Side-chain changes in a nanobody against gluconate 2-dehydrogenase subunit 3

The surface covered by this nanobody was a stretch of helices and flanking loops on gluconate 2-dehydrogenase subunit 3 from Alteromonadaceae. It mixed aromatic and aliphatic side chains with charged groups and exposed loop backbone. All structures and outcomes described here were computed with a structural model, so they are plausible predictions that no experiment has checked.

Target sequence: MYRYLLSCLLFISTLTIAQTDAPADQVVTVAGKSFLKSNFEQPAKKDEQDEENNQLRQDIFYFSQVNAFVLRTLVEDYAEHNQITPKPEHVEGFKQAYASAGLSEEKLASLANFNALRFATDKHMYEQLGGRVVFDQGHPKMPIEAYSKLLMTYKQSGRLVFHEQKYESLFWKSLERPDALEIPPQDVKYDSPWWMSVAR

Starting nanobody: EVQLVESGGGLVQPGGSLRLSCAASGFSLHLFTMHWVRQAPGKGLEWIGRISIGGITDYAPSLKSLVTISRDNSKNTLYLQMNSLRAEDTATYYCVRGPLTPFSPDPLHWGQGTTVTVSS

Folding the sequences together gives this model.
Amino acid sequence: MYRYLLSCLLFISTLTIAQTDAPADQVVTVAGKSFLKSNFEQPAKKDEQDEENNQLRQDIFYFSQVNAFVLRTLVEDYAEHNQITPKPEHVEGFKQAYASAGLSEEKLASLANFNALRFATDKHMYEQLGGRVVFDQGHPKMPIEAYSKLLMTYKQSGRLVFHEQKYESLFWKSLERPDALEIPPQDVKYDSPWWMSVAR
Amino acid sequence: EVQLVESGGGLVQPGGSLRLSCAASGFSLHLFTMHWVRQAPGKGLEWIGRISIGGITDYAPSLKSLVTISRDNSKNTLYLQMNSLRAEDTATYYCVRGPLTPFSPDPLHWGQGTTVTVSS
Repeated sequence: MYRYLLSCLLFISTLTIAQTDAPADQVVTVAGKSFLKSNFEQPAKKDEQDEENNQLRQDIFYFSQVNAFVLRTLVEDYAEHNQITPKPEHVEGFKQAYASAGLSEEKLASLANFNALRFATDKHMYEQLGGRVVFDQGHPKMPIEAYSKLLMTYKQSGRLVFHEQKYESLFWKSLERPDALEIPPQDVKYDSPWWMSVAR
Repeated sequence: EVQLVESGGGLVQPGGSLRLSCAASGFSLHLFTMHWVRQAPGKGLEWIGRISIGGITDYAPSLKSLVTISRDNSKNTLYLQMNSLRAEDTATYYCVRGPLTPFSPDPLHWGQGTTVTVSS
């Protein structure tokens, strides 16, 4: 009786640990927060008859979600540790500039708060870490070298961990930007977010 | 509802020129990075270029001398001018709305495409 129960307990414990602690659901962990495979949003299907292009669009959208999670979480963690908060006028200006972007009120408010925080955080990162600043598509003065230095620090200290190698490889490659338009140091100014000039 | 509708495709002779249009609705086009992408029959997707929210353009090196991307914000319309067209430029051409920021998980929005055929 007890020999059979002991064997069952050991087998059950092994299965329980494997099922509850399986890292297969985790994609990336940043500052103790994890992005899970179950967190992926699916792209809207454009055309049922174009499966190859639908798969490519899905792959691009999945990578963009992982990339966004890493960078947003980094910004939030850095801002928290440096007591950085968004300026209310930058939040309101973003909402006004992006009112016609086709976003729900909830999504617009969330993006406004984050982008105002990101601007203030970018300024602080650049003042502390310096380096290359590039023009990027929604990030006209991205302090990309400051981001790379900070992300490497997080990786080396175990605060950035990719659980899937394909996303890690793509992530680091996405930060290289060898052909990006560099902003000369004398032109790097963080006086106001770009959307404040669009608003008025 | 976000929509992108390409037009201006058709049959054109080698050496000719063509301007494609992408009419955007449900959002202000100048607030986003917009891309042109093409797919030749039996081939993968090829990135042509982009126009960023500041109006800065960037092109695939092989196409840089042959294409121009522009926009008209008053018409909410994106354009692709193609010159010196060749048979290998035969493809379906798509406009794509990029993500709001590199840090945004917003889905990419694709147009339905417009087909260009370059044939003598």

Residues are numbered sequentially along each chain, without an antibody numbering scheme. At the start, the binder's CDR1 loop lay against target Tyr98, Ser100 and Ala101, while CDR2 covered target Phe135, Gly138 and Trp194. CDR3 placed its Phe103 in a largely hydrophobic pocket that included target Leu71, Val75, Phe114 and Tyr147, and the framework met target Asn53, Leu56 and Arg57. Each mutant was made from and compared with the reference, meaning the best design up to that point.

Changing Pro107 to Glu in the binder's CDR3 made the modelled interaction much stronger. Proline had rested against target Phe61. Glutamate kept that contact, reached target Pro43 and formed a hydrogen bond with the backbone of target Ala44, although binder Leu100 lost touch with target Leu111. A flexible side chain with an acceptor at its tip probably suited this exposed backbone, to which the proline ring could offer no such bond. This mutant became the reference.

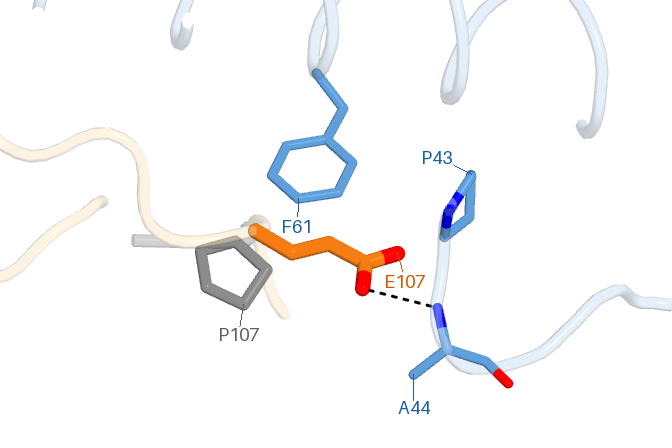
Binder Pro107 to Glu beside target Pro43, Ala44 and Phe61, with the old side chain in gray, the new one in orange and target residues in blue. Each close-up shows one of several predicted models, with close polar atoms joined by dashes; only those that persist from model to model count as bonds in the text.

With Thr33 to Pro in CDR1, the modelled interaction got weaker. Both residues lay against target Gln137, but binder Phe103 lost its contact with target Met142. Proline lacks a hydroxyl and restricts the backbone, and either property may have disturbed the fit. The reference kept Thr33.

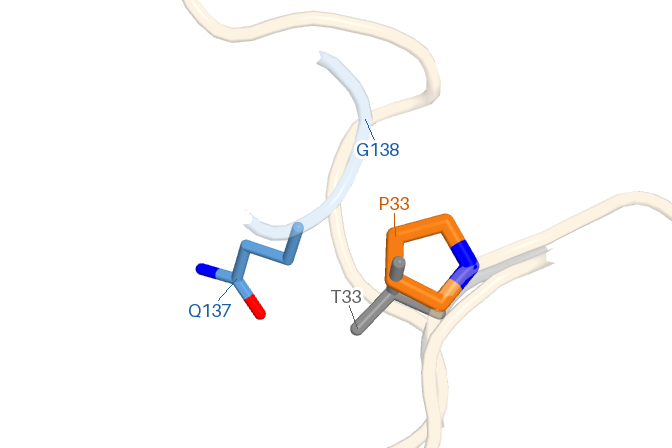
Binder Thr33 to Pro, with target Gln137 and Gly138.

Ser104 to Asp in CDR3 strengthened the modelled interaction. Serine had only grazed target Ser64 and Ala68, whereas aspartate made a salt bridge with target Lys107 and leaned on target Leu111. Elsewhere, binder Ser28 gained hydrogen bonding to target Ser100, and binder Arg50 no longer sat near the like charge of target Arg177. Pairing an acid with the lysine was the likeliest source of the gain, and Asp104 was carried forward.

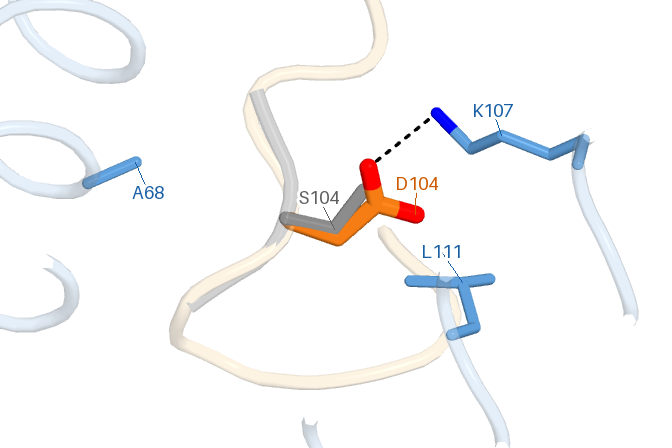
Binder Ser104 to Asp, with target Ala68, Lys107 and Leu111.

Combining Thr33 to Pro with Leu108 to Pro in CDR3 gave a stronger modelled interaction. In this reference, Thr33 had a hydrogen bond to target Gln137, which proline gave up while staying in contact. Binder position 108 traded a faint contact with target Ile60 for one with target Phe61. The whole binder shifted, bringing its Leu100 against target Phe94 and its Arg50 back near target Arg177.

The local contacts did not explain the gain, though the prolines may have favored a different seating of the loops. Pro108 was never tried alone, and Pro33 had been tried alone only before Asp104 was present, so neither could be given the credit. Both entered the reference.

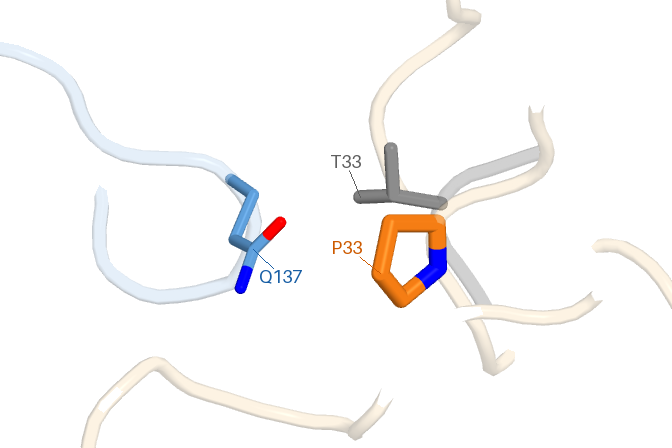
Binder Thr33 to Pro, with target Gln137.

Gly26 to Ile in CDR1 left the modelled interaction about the same. Glycine had skimmed target Ala101 and Gly102, and isoleucine was just as loosely placed near target Ser100 and Gly102. Binder Phe103 gained a backbone hydrogen bond to target Arg72, without evident benefit. The added hydrophobic bulk apparently found nothing to fill at this rim, and it was not kept.

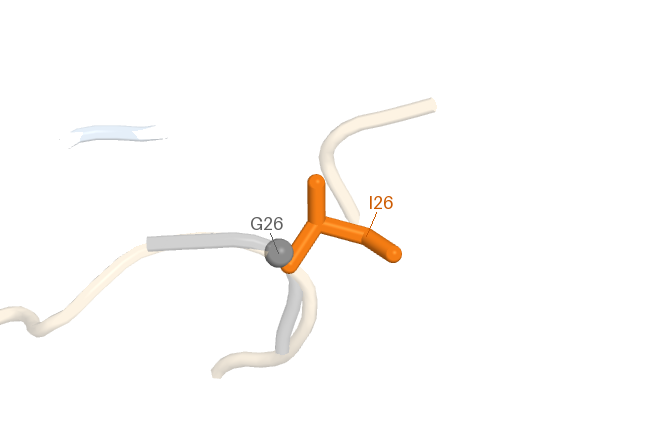
Binder Gly26 to Ile, with no target residue near enough to be drawn.

After Pro102 to Gly in CDR3, the modelled interaction was essentially unchanged. Proline had made only glancing contact with target Ala68, Leu71, Asp136 and Gln137, and glycine did the same with target Asn67, Ala68 and Leu71. The ring seemed to contribute little in this design. The reference stayed as it was.

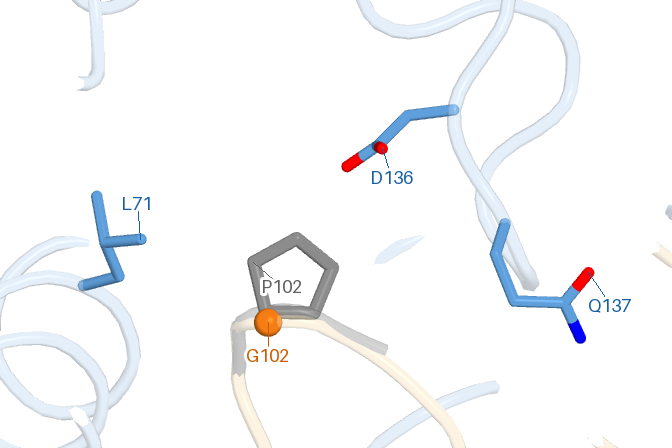
Binder Pro102 to Gly, with target Leu71, Asp136 and Gln137.

Changing Thr101 to Asp in CDR3 weakened the modelled interaction. Threonine had sat loosely near target Asn115, Arg118 and Trp194. Aspartate touched target Leu111, hydrogen-bonded to target Asn115 and formed a salt bridge with target Arg118, while binder Leu100 came away from target Phe94. The cost of stripping water from a carboxylate, together with the lost hydrophobic contact, may have outweighed the new bonds. The change was dropped.

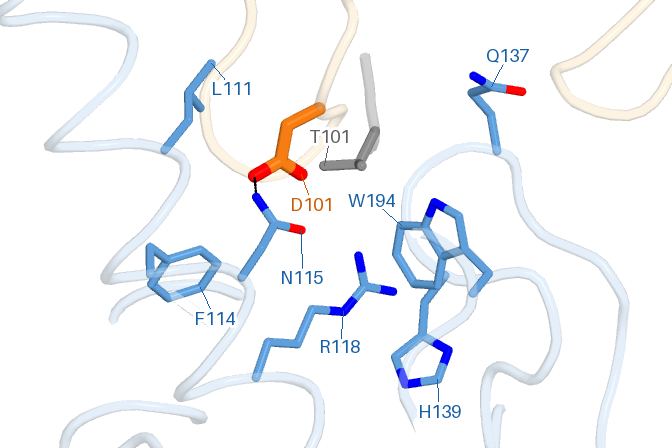
Binder Thr101 to Asp, among target residues including Leu111, Asn115, Arg118 and Trp194.

Asp106 to Gln in CDR3 also made the modelled interaction weaker. Glutamine still lay against target Lys107 but, being neutral, could not keep the salt bridge. The hydrogen bond to target Asn53 passed from binder Gln39 to binder Tyr94, and binder Phe103 and Trp110 gained contacts with target Arg72 and Ile60, respectively. These apparently did not make up for the missing charge, and Asp106 stayed.

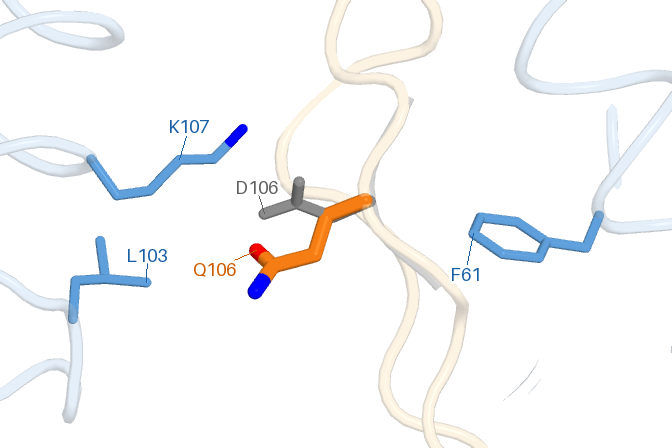
Binder Asp106 to Gln, with target Phe61, Leu103 and Lys107.

A mutant pairing Gly26 to Tyr in CDR1 with Glu107 to Gln in CDR3 had a weaker modelled interaction. Tyrosine found no lasting contact where glycine had brushed the target. Glutamine preserved the contacts with target Pro43 and Phe61 and the hydrogen bond to the target's Ala44 backbone, so the contacts offered little explanation. A neutral amide may accept that bond less strongly than a carboxylate, or tyrosine may have strained CDR1. Neither change was kept.

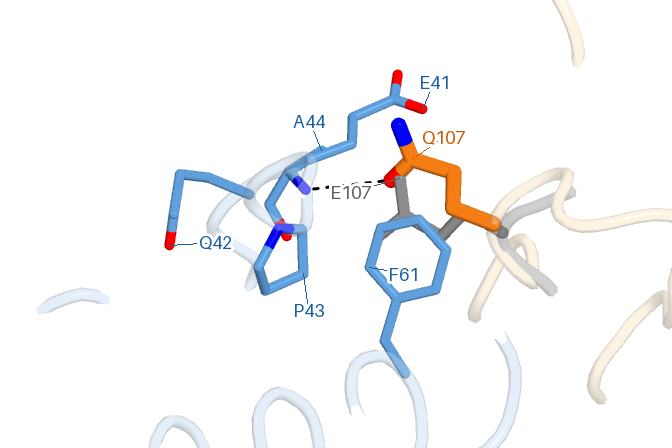
Binder Glu107 to Gln, with target Glu41, Gln42, Pro43, Ala44 and Phe61.

With Phe32 to Met in CDR1 and Pro108 to Met in CDR3, the modelled interaction held roughly steady. Met32 had a looser hold on target Ala101 than phenylalanine had, while Met108 settled against target Ile60 where proline had only grazed target Phe61. Binder Arg97 and Phe103 also gained hydrogen bonds to target Ala101 and Arg72, respectively. Losses and gains may have cancelled, or both changes may have mattered little. The reference was retained.

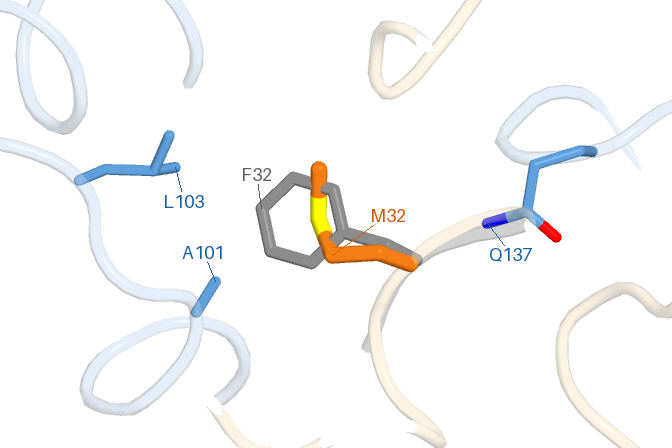
Binder Phe32 to Met, with target Ala101, Leu103 and Gln137.

When binder Glu107 was changed to His, the modelled interaction became much weaker. Histidine stayed against target Phe61 but lost both the contact with target Pro43 and the hydrogen bond to the target's Ala44 backbone. Closer contact between binder Pro108 and target Phe61 did not compensate. Like the original proline, histidine met the aromatic ring without engaging the nearby loop, which suggested that much of glutamate's value lay in reaching that loop. Glu107 remained.

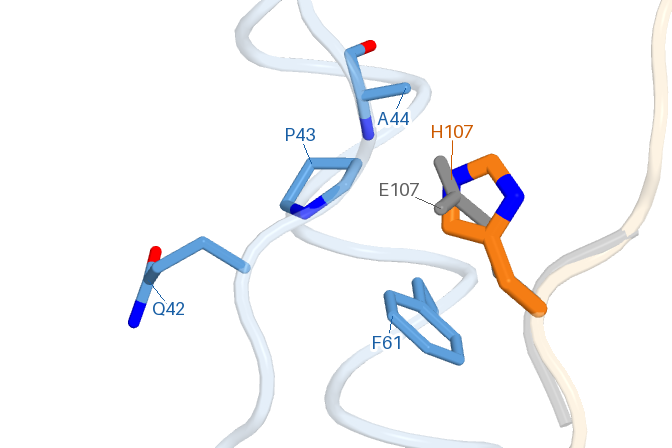
Binder Glu107 to His, with target Gln42, Pro43, Ala44 and Phe61.

Together, Ser52 to Asp in CDR2 and Thr101 to Ser in CDR3 made the modelled interaction stronger. Asp52 kept serine's contacts with target Phe135 and Gln137 and added a hydrogen bond to the backbone of target Gly138. Ser101 was as lightly engaged as threonine had been, though now near target Gln137 and Gly138. Binder Ile53 reached target Pro140 and binder Ser28 drew closer to target Ser100, while binder Leu100 left target Phe94. The new hydrogen bond was a plausible contributor, but the effects of the two changes could not be separated. Both were carried forward.

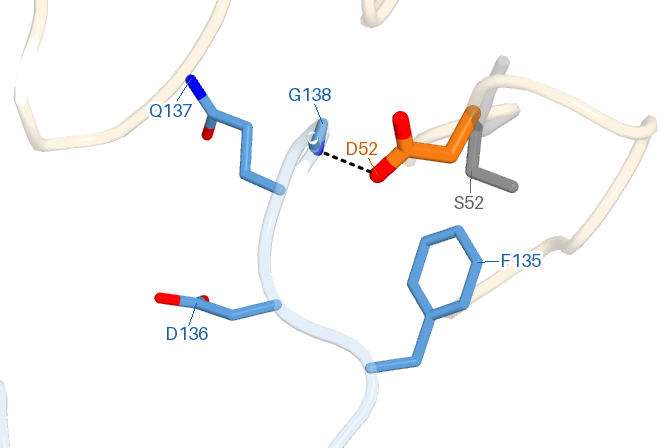
Binder Ser52 to Asp, with target Phe135, Asp136, Gln137 and Gly138.

Pro99 to Gln in CDR3 led to a weaker modelled interaction. Proline had scarcely met target Gln137, and glutamine added only a faint contact with target Ser64. Further along the loop, binder Asp104 gained contact with target Leu111, but binder Pro102 parted from target Gln137 and binder Asp106 lost its salt bridge to target Lys107. Pro99 probably helped by holding CDR3 in shape, and it was retained.

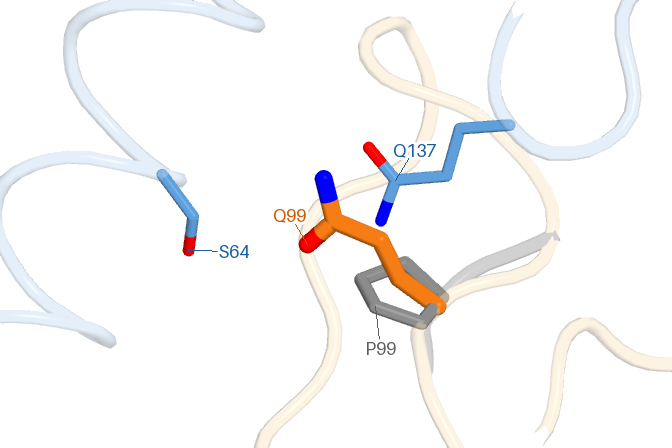
Binder Pro99 to Gln, with target Ser64 and Gln137.

Changing binder Asp104 to Trp weakened the modelled interaction greatly. The indole spread over target Arg72, Ser110 and Leu111, but the salt bridge to target Lys107 was gone, as was the contact between binder Pro102 and target Gln137. Both small serine and bulky tryptophan fared worse than aspartate here, which pointed to charge as the useful feature. The reference kept Asp104.

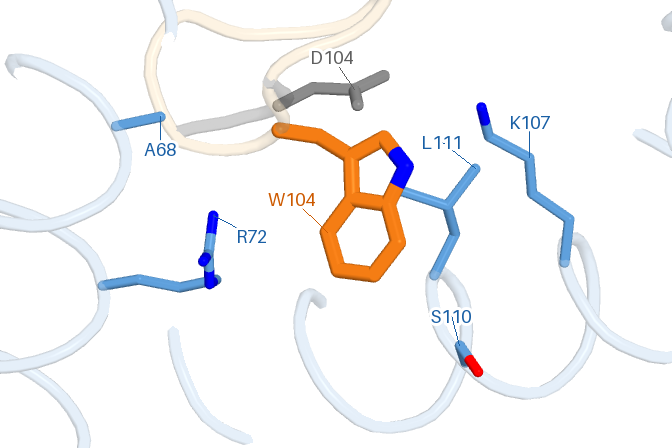
Binder Asp104 to Trp, with target Ala68, Arg72, Lys107, Ser110 and Leu111.

In a binder carrying both Asp52 to Trp and Glu107 to Trp, the modelled interaction was far weaker. Trp52 lay on target Phe135 and Gly138, and Trp107 on target Pro43, Arg57 and Phe61, but the hydrogen bonds to the target backbone at Gly138 and Ala44 disappeared. Binder Ser101 gained contact with target Gly138, while binder Ile53 lost target Gly138 and Pro140 and binder Pro102 lost target Gln137. Lost bonds and crowding were both likely causes, with each change's share unknown. Neither was kept.

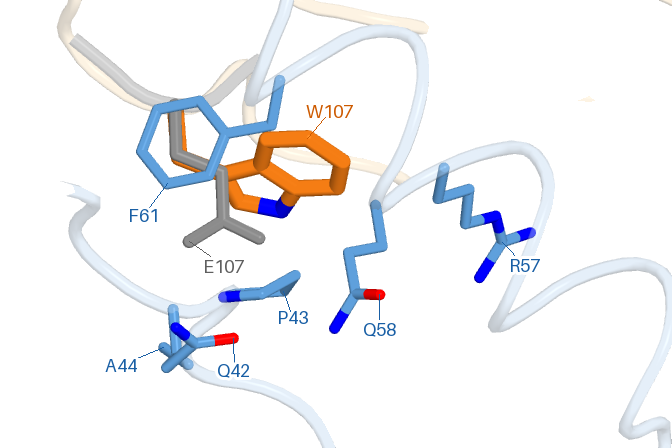
Binder Glu107 to Trp, among target residues including Pro43, Ala44, Arg57 and Phe61.

The best design overall carried Thr33 to Pro, Ser52 to Asp, Thr101 to Ser, Ser104 to Asp, Pro107 to Glu and Leu108 to Pro. Its modelled interaction was much stronger than that of the starting nanobody, and its interface was predicted with confidence.

Final nanobody: EVQLVESGGGLVQPGGSLRLSCAASGFSLHLFPMHWVRQAPGKGLEWIGRIDIGGITDYAPSLKSLVTISRDNSKNTLYLQMNSLRAEDTATYYCVRGPLSPFDPDEPHWGQGTTVTVSS

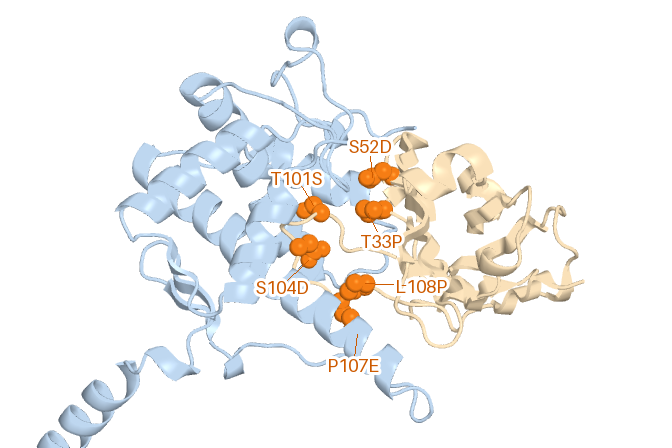
The whole final complex, with the target in pale blue, the binder in pale orange and the side chains that differ from the start as orange spheres.

Against this target, the predictions favored well-placed acidic side chains around a hydrophobic anchor. Binder Phe103 filled the target's pocket, with further nonpolar contact from binder Leu31, Ile53, Ile56 and Leu100, although none of these was varied. The clearest preferences were for glutamate at binder position 107, reaching the target's Ala44 backbone, and for aspartates at binder positions 104 and 106, pairing with target Lys107. Proline was preferred at binder position 99, probably for loop shape. The binder's Asp52 with Ser101, and its Pro33 with Pro108, were supported only as pairs.

The predictions disfavored replacing the CDR3 acids with neutral or bulky aromatic side chains, and also adding an aspartate at binder position 101, despite its salt bridge. Extra bulk at binder position 26 brought no predicted gain. Reaching a suitable charge or backbone group without unsettling neighboring contacts appeared to count for more than covering extra surface.